Designing a minibinder for a Bacillus nucleotidyltransferase domain protein

The target is a nucleotidyltransferase domain-containing protein from an unclassified Bacillus, possibly a single domain of it. Its site combines strands bearing acidic and hydrophobic side chains, arginine-rich loops and neighboring helices.

Target sequence: MHSLMSDFKRPWYIAGGWAVDLYLGYVSREHKDIEIVVFREDQTFLKDYLGKWDIDKVEDRELKSWGREFLHLPVHELHASNKKSGDKFEILLNETEGLEWVYRRDLRVKMPLTEAGSFTPSGLPYLSPLIVLLYKSKHIRPKDQQDFLIIYDKLSSKQKNWLSNALVLQDPEHLWLEKLREQ

Starting binder, 94 residues: QSIEDLADELLELAAALTALIASADPDDERLRRLFERFMEVFDRLIDAVFGDDYNSDGPDDPPDSPDDRIVKYFQRYFVRFDRYITRHIRRRRQ

Predicted structure:
Amino acid sequence: MHSLMSDFKRPWYIAGGWAVDLYLGYVSREHKDIEIVVFREDQTFLKDYLGKWDIDKVEDRELKSWGREFLHLPVHELHASNKKSGDKFEILLNETEGLEWVYRRDLRVKMPLTEAGSFTPSGLPYLSPLIVLLYKSKHIRPKDQQDFLIIYDKLSSKQKNWLSNALVLQDPEHLWLEKLREQ
Amino acid sequence: QSIEDLADELLELAAALTALIASADPDDERLRRLFERFMEVFDRLIDAVFGDDYNSDGPDDPPDSPDDRIVKYFQRYFVRFDRYITRHIRRRRQ
């Protein structure tokens, strides 16, 4: 993934479970999927950059070939595959508003773009663990709970407040709120 | 396996876990086996309700849909059991 995207000139981030491990600095569990984030406004640069890849969009819960159309919400998930190499990964189109990342599920939740991602010491970009956890929070799988508990131990008070405020908007009785309020 | 079948199995596992937790000296291996099975079936329920490739960034279902409610119902059991079992194992290591 790093070498594939190293020449892409627009912002991108490793997302999902691999972003958790990049934040932690170690492999915490097995991950089956490779996911990246690219901003919606940059999709044409992405399509040109991956011109030799087969890219499908997820629309109405079906995989459909991505043609020449500009993708709008609710379409946000793309599947890229390269038959020559056998490589595959997912692309998650994220939203921006000015200089802010915006949560597609609730537009009231925003984060400055300067905080939306970080880099490993080797320069690999990864999505903020707060954004990763926010997406995982909708339906908490066993692996998502593991990710939350491990990340929780590393979060600052400011970061815990951000996540708490975002979760309260979704569900004032969200199961992670009790833990986030502990000190 | 249908959503109804998965929910029925989760109810049985939740009942068994609740009973074991309430016993005077819960067996650690039985707690682990029952909880691992609960987690496996719960993952299958999420897949059955939202699709096998559903991830945390999947489709935007309306809040409080019937599908959302059944998943959230068992999610409460999952988080409670996870808290108990984590604390129980830590106490025994001390």
């Amino acid at each position: 993934m790093h070498s594939l995207m190293s020449d892409f000139k627009r912002p991108w981030y490793i997302a999902g479970g691999w972003a958790v491990d990049l934040y932690l600095g170690y492999v915490s569990r097995e991950h089956k999927d490779i996911e990246i984030v690219v901003f919606r406004e940059d999709q044409t640069f992405l399509k040109d950059y991956l011109g030799k890849w087969d890219i499908d969009k997820v629309e109405d819960r079906e995989l459909k070939s991505w043609g020449r159309e500009f993708l709008h919400l609710p379409v946000h998930e793309l599947h890229a595959s390269n038959k020559k190499s056998g490589d595959k990964f997912e692309i998650l189109l994220n939203e921006t508003e000015g200089l802010e990342w915006v949560y597609r599920r609730d537009l009231r939740v925003k984060m400055p773009l300067t905080e939306a991602g970080s880099f490993t010491p080797s320069g690999l970009p990864y999505l903020s663990p707060l954004i990763v956890l926010l997406y995982k929070s909708k339906h908490i799988r066993p692996k998502d709970q593991q990710d939350f508990l491990i990340i929780y131990d590393k979060l600052s008070s400011k970061q815990k407040n951000w996540l708490s405020n975002a979760l309260v908007l979704q569900d004032p009785e969200h199961l992670w709120l009790e833990k986030l309020r502990e000190q | 396996q249908s959503i109804e079948d998965l929910a029925d199995e989760l109810l049985e596992l939740a009942a068994a876990l609740t009973a074991l937790i309430a016993s005077a000296d819960p067996d650690d291996e039985r707690l682990r086996r029952l909880f691992e099975r609960f987690m496996e079936v719960f993952d299958r329920l999420i897949d059955a309700v939202f699709g096998d490739d559903y991830n945390s960034d999947g489709p935007d279902d309306p809040p409080d849909s019937p599908d959302d409610r059944i998943v959230k119902y068992f999610q409460r059991y999952f988080v409670r059991f996870d808290r108990y079992i984590t604390r129980h194992i830590r106490r025994r290591r001390q």

All structures and binding effects described here are computed, and none has been measured.

Initially, the binder's second helix lies against target His139, Arg141 and Pro142, a long loop reaches the target's strands, and the third helix covers target Ile140 and Leu175. Each design makes substitutions in the parent sequence, meaning the best binder so far.

The first design has phenylalanine in place of Ile46, methionine in place of Asp57 and glycine in place of Pro62. Helical Ile46 touches target Arg141; in the loop, Asp57 meets target Leu92 and Tyr135, while Pro62 has no steady partner. Probably, these substitutions leave the binder binding more tightly, and this becomes the parent sequence. Phe46 adds target His139, and Met57 adds target Val37 and Leu127. That hydrophobic patch plausibly suits methionine, though no substitution can be credited alone.

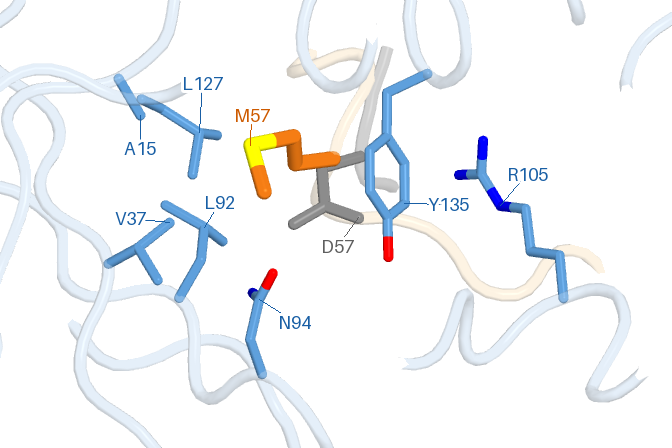
Methionine (orange) in place of Asp57 (gray), with target residues including Val37, Leu92, Leu127 and Tyr135 in blue. Throughout, dashed lines are the polar contacts of just the one model drawn; the discussion ignores those that don't recur across predictions.

Next come phenylalanine in place of Met39 and leucine in place of Phe46, where the second helix touches target Pro142, His139 and Arg141. What happens to predicted binding is that it goes down sharply. Phe39 reaches target Arg141, but Leu46 loses target His139, and binder Phe42 leaves target Pro142. Either substitution could be disturbing the helix's fit.

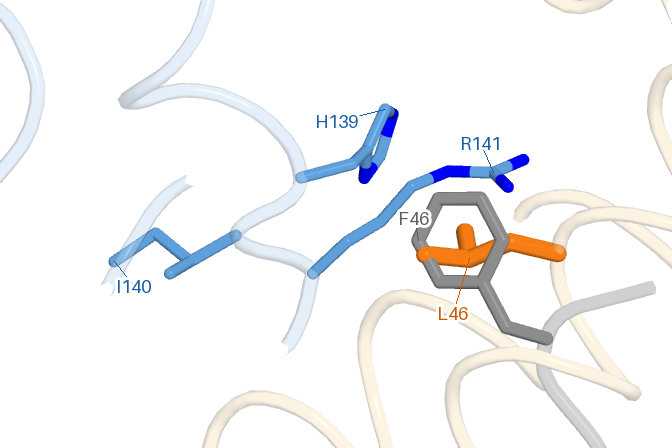
Leucine in place of Phe46, beside target His139, Ile140 and Arg141.

Now take tyrosine in place of Phe46, beside target His139, and serine in place of Met57, in the hydrophobic patch. The expectation is that this greatly weakens binding. The binder shifts, Tyr46 retains only target Arg141, and Ser57 makes just a backbone hydrogen bond to target Arg105. Serine is probably too small to fill the patch.

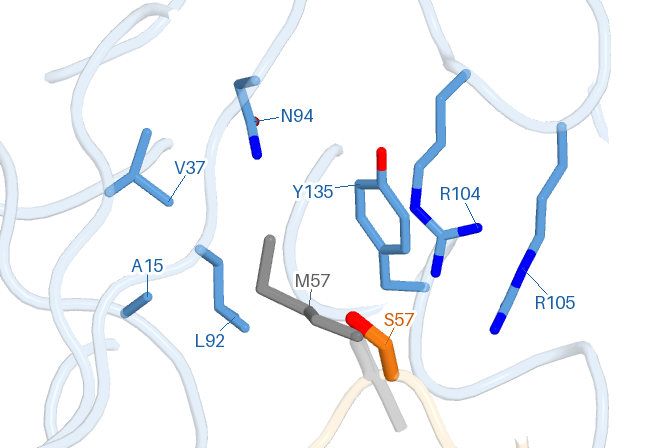
Serine in place of Met57, near target Val37, Leu92, Arg105 and Tyr135.

Another design has threonine in place of Phe50, which touches target His139, and glutamate in place of both Ser56 and Asp60, loop residues near target Lys136 and Arg105. In the prediction, this leaves the binder binding far less tightly. The glutamates form salt bridges with target Lys136 and Arg61, but Glu56 approaches target Glu35, and Thr50 has no steady contact. Repulsion and lost aromatic packing may outweigh the gains.

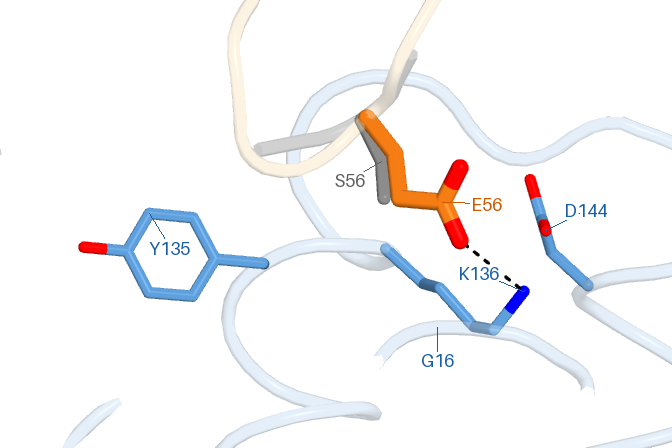
Glutamate in place of Ser56, near target Tyr135, Lys136 and Asp144.

Consider glycine in place of Pro59 and glutamine in place of Asp60. The proline's backbone bonds to target Arg105, which the aspartate only grazes. Predicted binding goes up, and both substitutions enter the parent sequence. The Gly59 backbone hydrogen-bonds to target His76 and Glu77, while Gln60 rests against target Arg61. Glycine may permit a loop shape that proline forbids.

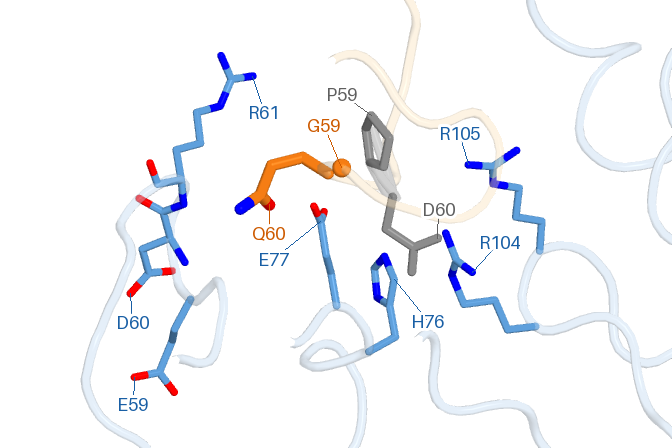
Glycine in place of Pro59 and glutamine in place of Asp60, near target Arg61, His76 and Glu77.

The next design has proline in place of Asp43, which pairs with target Arg141, and serine in place of Asp61, which pairs with target Arg104 and Arg105. The prediction is that this weakens binding greatly. Both new residues make only glancing contact, and binder Asp47 also loses target Arg141. Lost charge pairing is a likely cause, and proline may distort the second helix.

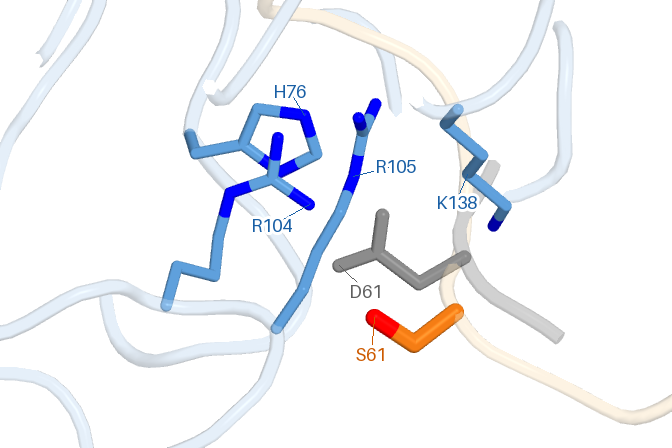
Serine in place of Asp61, near target Arg104, Arg105 and Lys138.

Then come lysine in place of Phe46, against target His139 and Arg141, and aspartate in place of Asn55, which hydrogen-bonds from the loop to target Glu35 and Glu90. Probably, the binder now holds much less tightly. Lys46 bonds to the target backbone, but the salt bridges to target Arg141 disappear. Asp55 sits among target Glu35, Glu77 and Glu90, which presumably repel an acid where they accept a neutral amide.

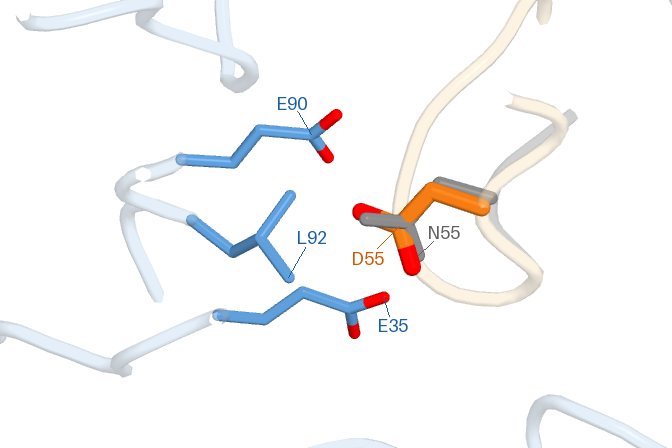
Aspartate in place of Asn55, near target Glu35, Glu90 and Leu92.

In the third helix, take glutamate in place of Lys72, which brushes target Lys138 and His139, and tryptophan in place of Phe78, which lies against target Arg141, Pro142 and Gln145. What happens to computed binding is that it falls steeply. Glu72 touches target His139. Trp78 gains target Ile140 and Leu175 but loses Pro142, while binder Gln75 and Arg76 lose target Leu175. The larger ring may displace its neighbors.

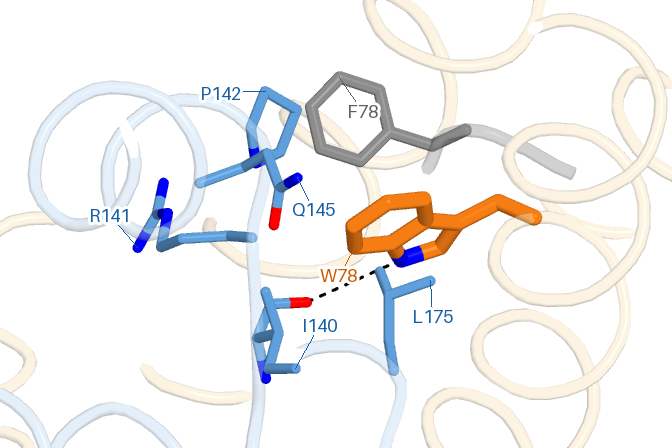
Tryptophan in place of Phe78, near target Ile140, Pro142 and Leu175.

Now consider alanine in place of Asp43, the partner of target Arg141, and serine in place of Asp82, which skims target Gln145 and Leu149. The expectation is much weaker binding. Ser82 hydrogen-bonds to target Gln145, but the second helix loses its salt bridges to target Arg141 and its aromatic contacts with target His139. This wider rearrangement may explain the loss.

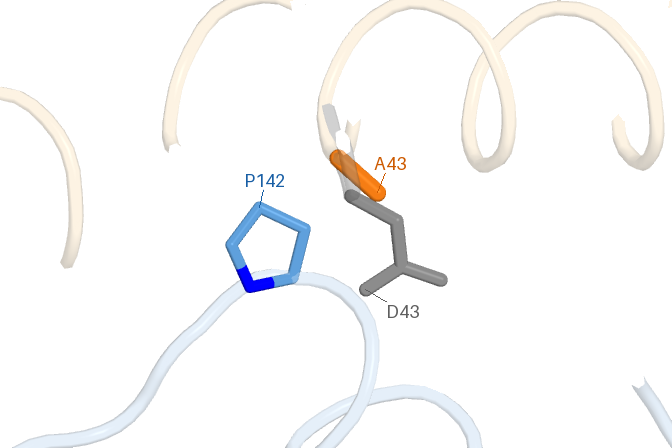
Alanine in place of Asp43, near target Pro142, with the old binder laid onto the new pose.

Further along the third helix come leucine in place of Arg83, which pairs with target Glu178, and aspartate in place of Thr86, which has no steady partner. As modelled, these leave the binder binding more tightly, and this becomes the parent sequence. Leu83 leans on target Lys179, while Asp86 forms a salt bridge with that lysine and touches target Leu149. Binder Arg91 also pairs with target Asp153. The combination seems to suit both the lysine's hydrocarbon stem and its charged tip.

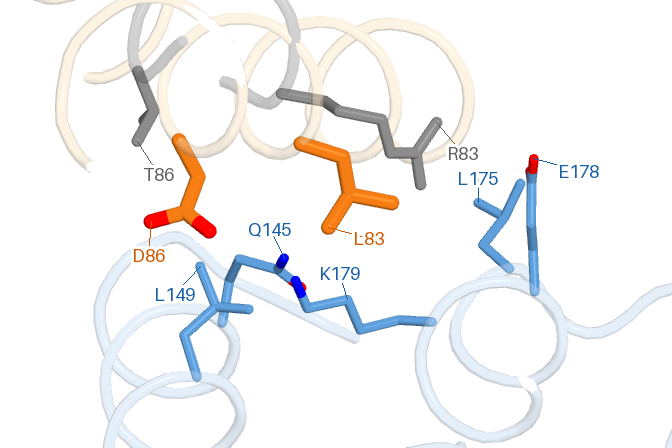
Leucine in place of Arg83 and aspartate in place of Thr86, near target Leu149, Glu178 and Lys179.

Another design has proline in place of Ser56, serine in place of Gly59 and aspartate in place of Tyr77. Ser56 touches target Tyr135 and Lys136, Gly59 bonds to target His76 and Glu77, and Tyr77 has no lasting contact. Predicted binding stays about put, so the parent sequence stands. Pro56 adds target Arg141, and Ser59 switches to target Arg104 and Arg105, perhaps offsetting lost salt bridges to target Arg141.

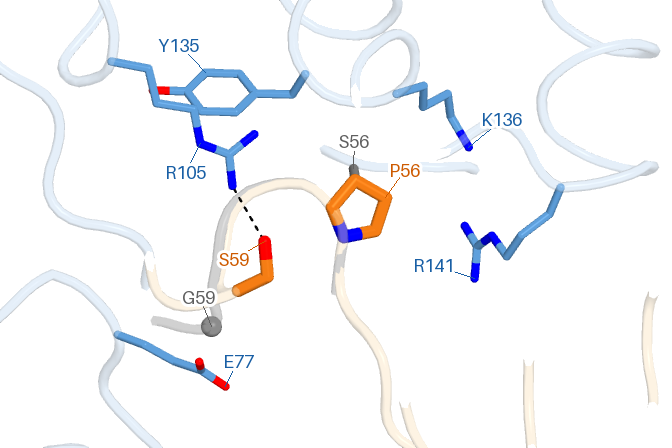
Proline in place of Ser56 and serine in place of Gly59, near target Arg105, Tyr135 and Lys136.

Next are tyrosine in place of Phe42, against target Pro142, and leucine in place of Ser65, a loop residue without a steady partner. The prediction is that binding is essentially unchanged, and neither is kept. Tyr42 retains its contact and hydrogen-bonds to the backbone of target Ile140; Leu65 stays unengaged. The new bond may merely repay the cost of taking the hydroxyl out of water.

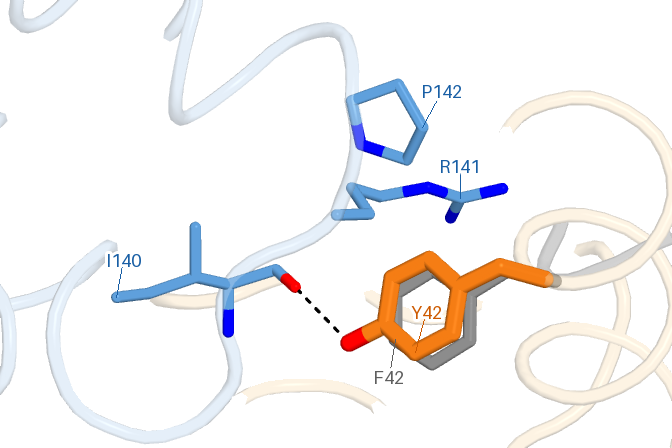
Tyrosine in place of Phe42, beside target Ile140, Arg141 and Pro142.

Take proline in place of Tyr54, a loop residue touching target His139, and glutamate in place of Leu83, beside target Lys179. Probably, these leave the binder binding less tightly. Pro54 only grazes target Arg141, Glu83 approaches target Glu178, and binder Asp86 loses its salt bridge. Both lost packing and repulsion could contribute.

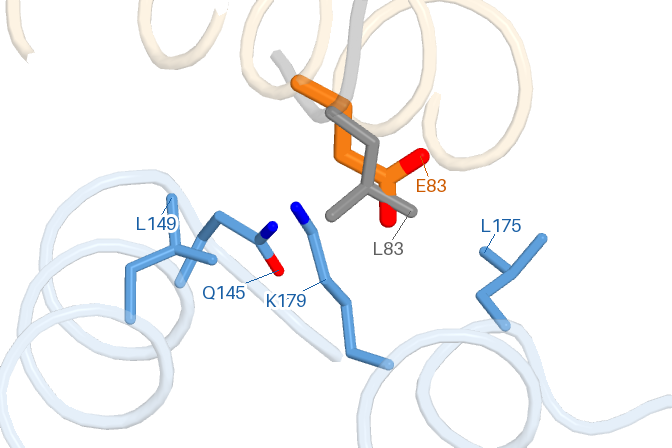
Glutamate in place of Leu83, near target Leu149, Leu175 and Lys179.

Now leucine goes in place of both Gln75 and Asp82, which hydrogen-bond to the target's Ile140 backbone and Gln145 respectively. What happens to modelled binding is that it drops sharply. Leu75 has no steady contact, and Leu82 touches target Gln145 without bonding. The polar side chains probably position the third helix in a way leucine cannot.

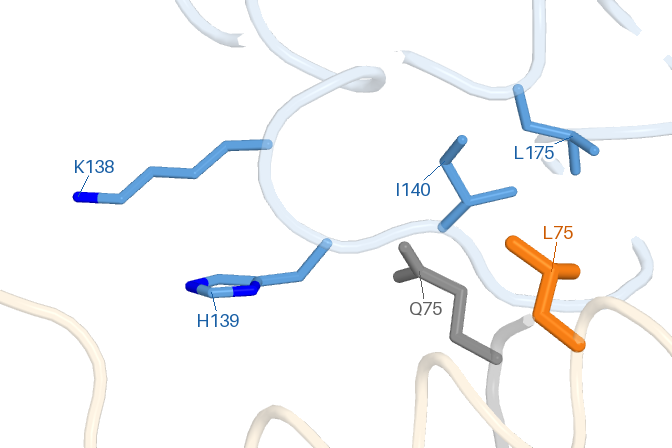
Leucine in place of Gln75, near target His139, Ile140 and Leu175.

Another design puts methionine in place of both Gln60, against target Arg61, and Leu83, against target Lys179. The expectation is that this leaves binding about unchanged, and the parent sequence stands. Both contacts persist, and Met83 adds target Phe148 and Leu149. The contacts do not explain why this brings no gain.

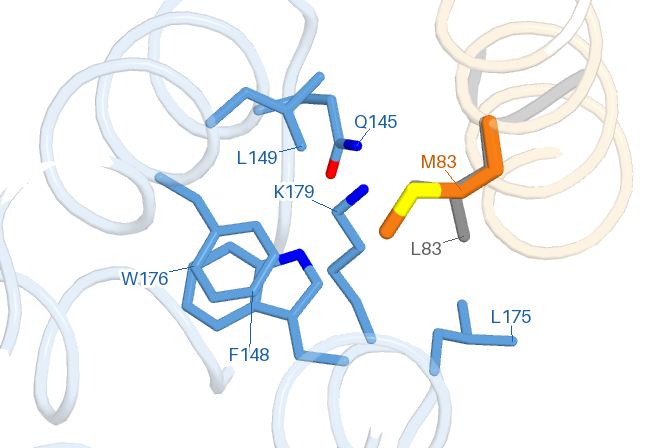
Methionine in place of Leu83, near target Phe148, Leu149 and Lys179.

Consider glycine in place of Asp43, paired with target Arg141, and glutamate in place of Met57, in the hydrophobic patch. Probably, the binder holds about as tightly, and neither is kept. The salt bridges to target Arg141 vanish, but binder Tyr54 and Ser56 hydrogen-bond to it instead. Glu57 still touches target Leu92 and Tyr135 and bonds to target Asn94. These replacements may compensate for the losses.

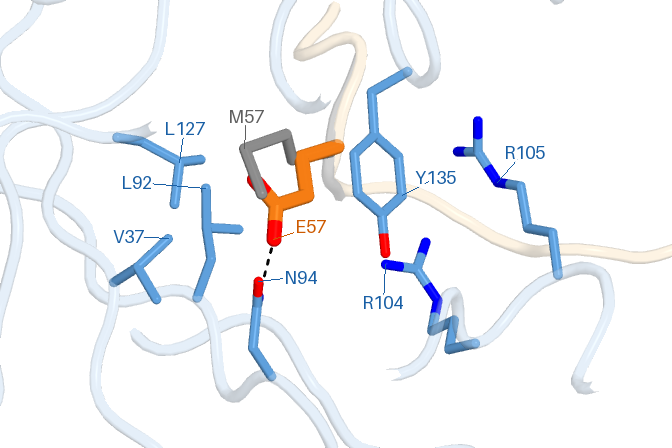
Glutamate in place of Met57, near target Leu92, Asn94 and Tyr135.

The best design overall carries Phe46, Met57, Gly59, Gln60, Gly62, Leu83 and Asp86. It is predicted to bind far better than the starting binder, with a confidently modelled interface.

Final sequence: QSIEDLADELLELAAALTALIASADPDDERLRRLFERFMEVFDRLFDAVFGDDYNSMGGQDGPDSPDDRIVKYFQRYFVRFDLYIDRHIRRRRQ

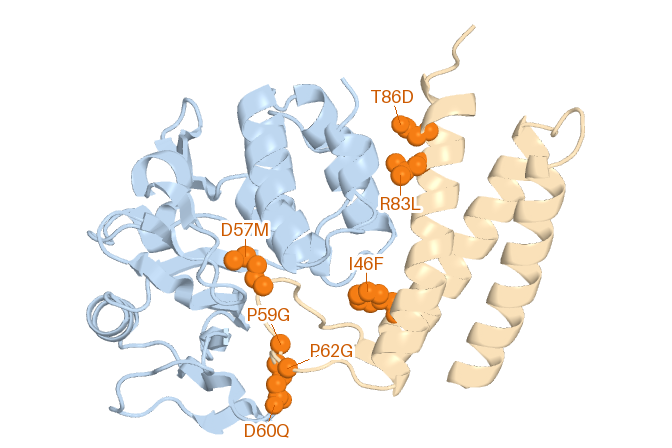
The final complex, with the target pale blue, the binder pale orange and the changed side chains as orange spheres.

What the predictions favor is inferred from grouped substitutions. On the binder's second helix and the loop after it, they favor aromatic Phe46, Phe50 and Tyr54 around target His139. Target Arg141 appears to want polar partners, supplied by binder Asp43 and Asp47, though loop hydrogen bonds may substitute.

Within the binder's loop, they favor neutral Asn55 among the target's glutamates, a compact residue at 56, a side chain at 57 long enough to cover target Leu92 and Tyr135, a small residue at 59, and acidic Asp61 beside target Arg104 and Arg105. On the third helix, they favor hydrogen-bonding Gln75 and Asp82, phenylalanine at 78, leucine or methionine at 83, and an acid at 86 facing target Lys179.

The predictions argue against acids at binder positions 55, 56 and 83, near target glutamates, and against proline in the second helix, extra bulk at 78, or giving up the aromatic packing around target His139.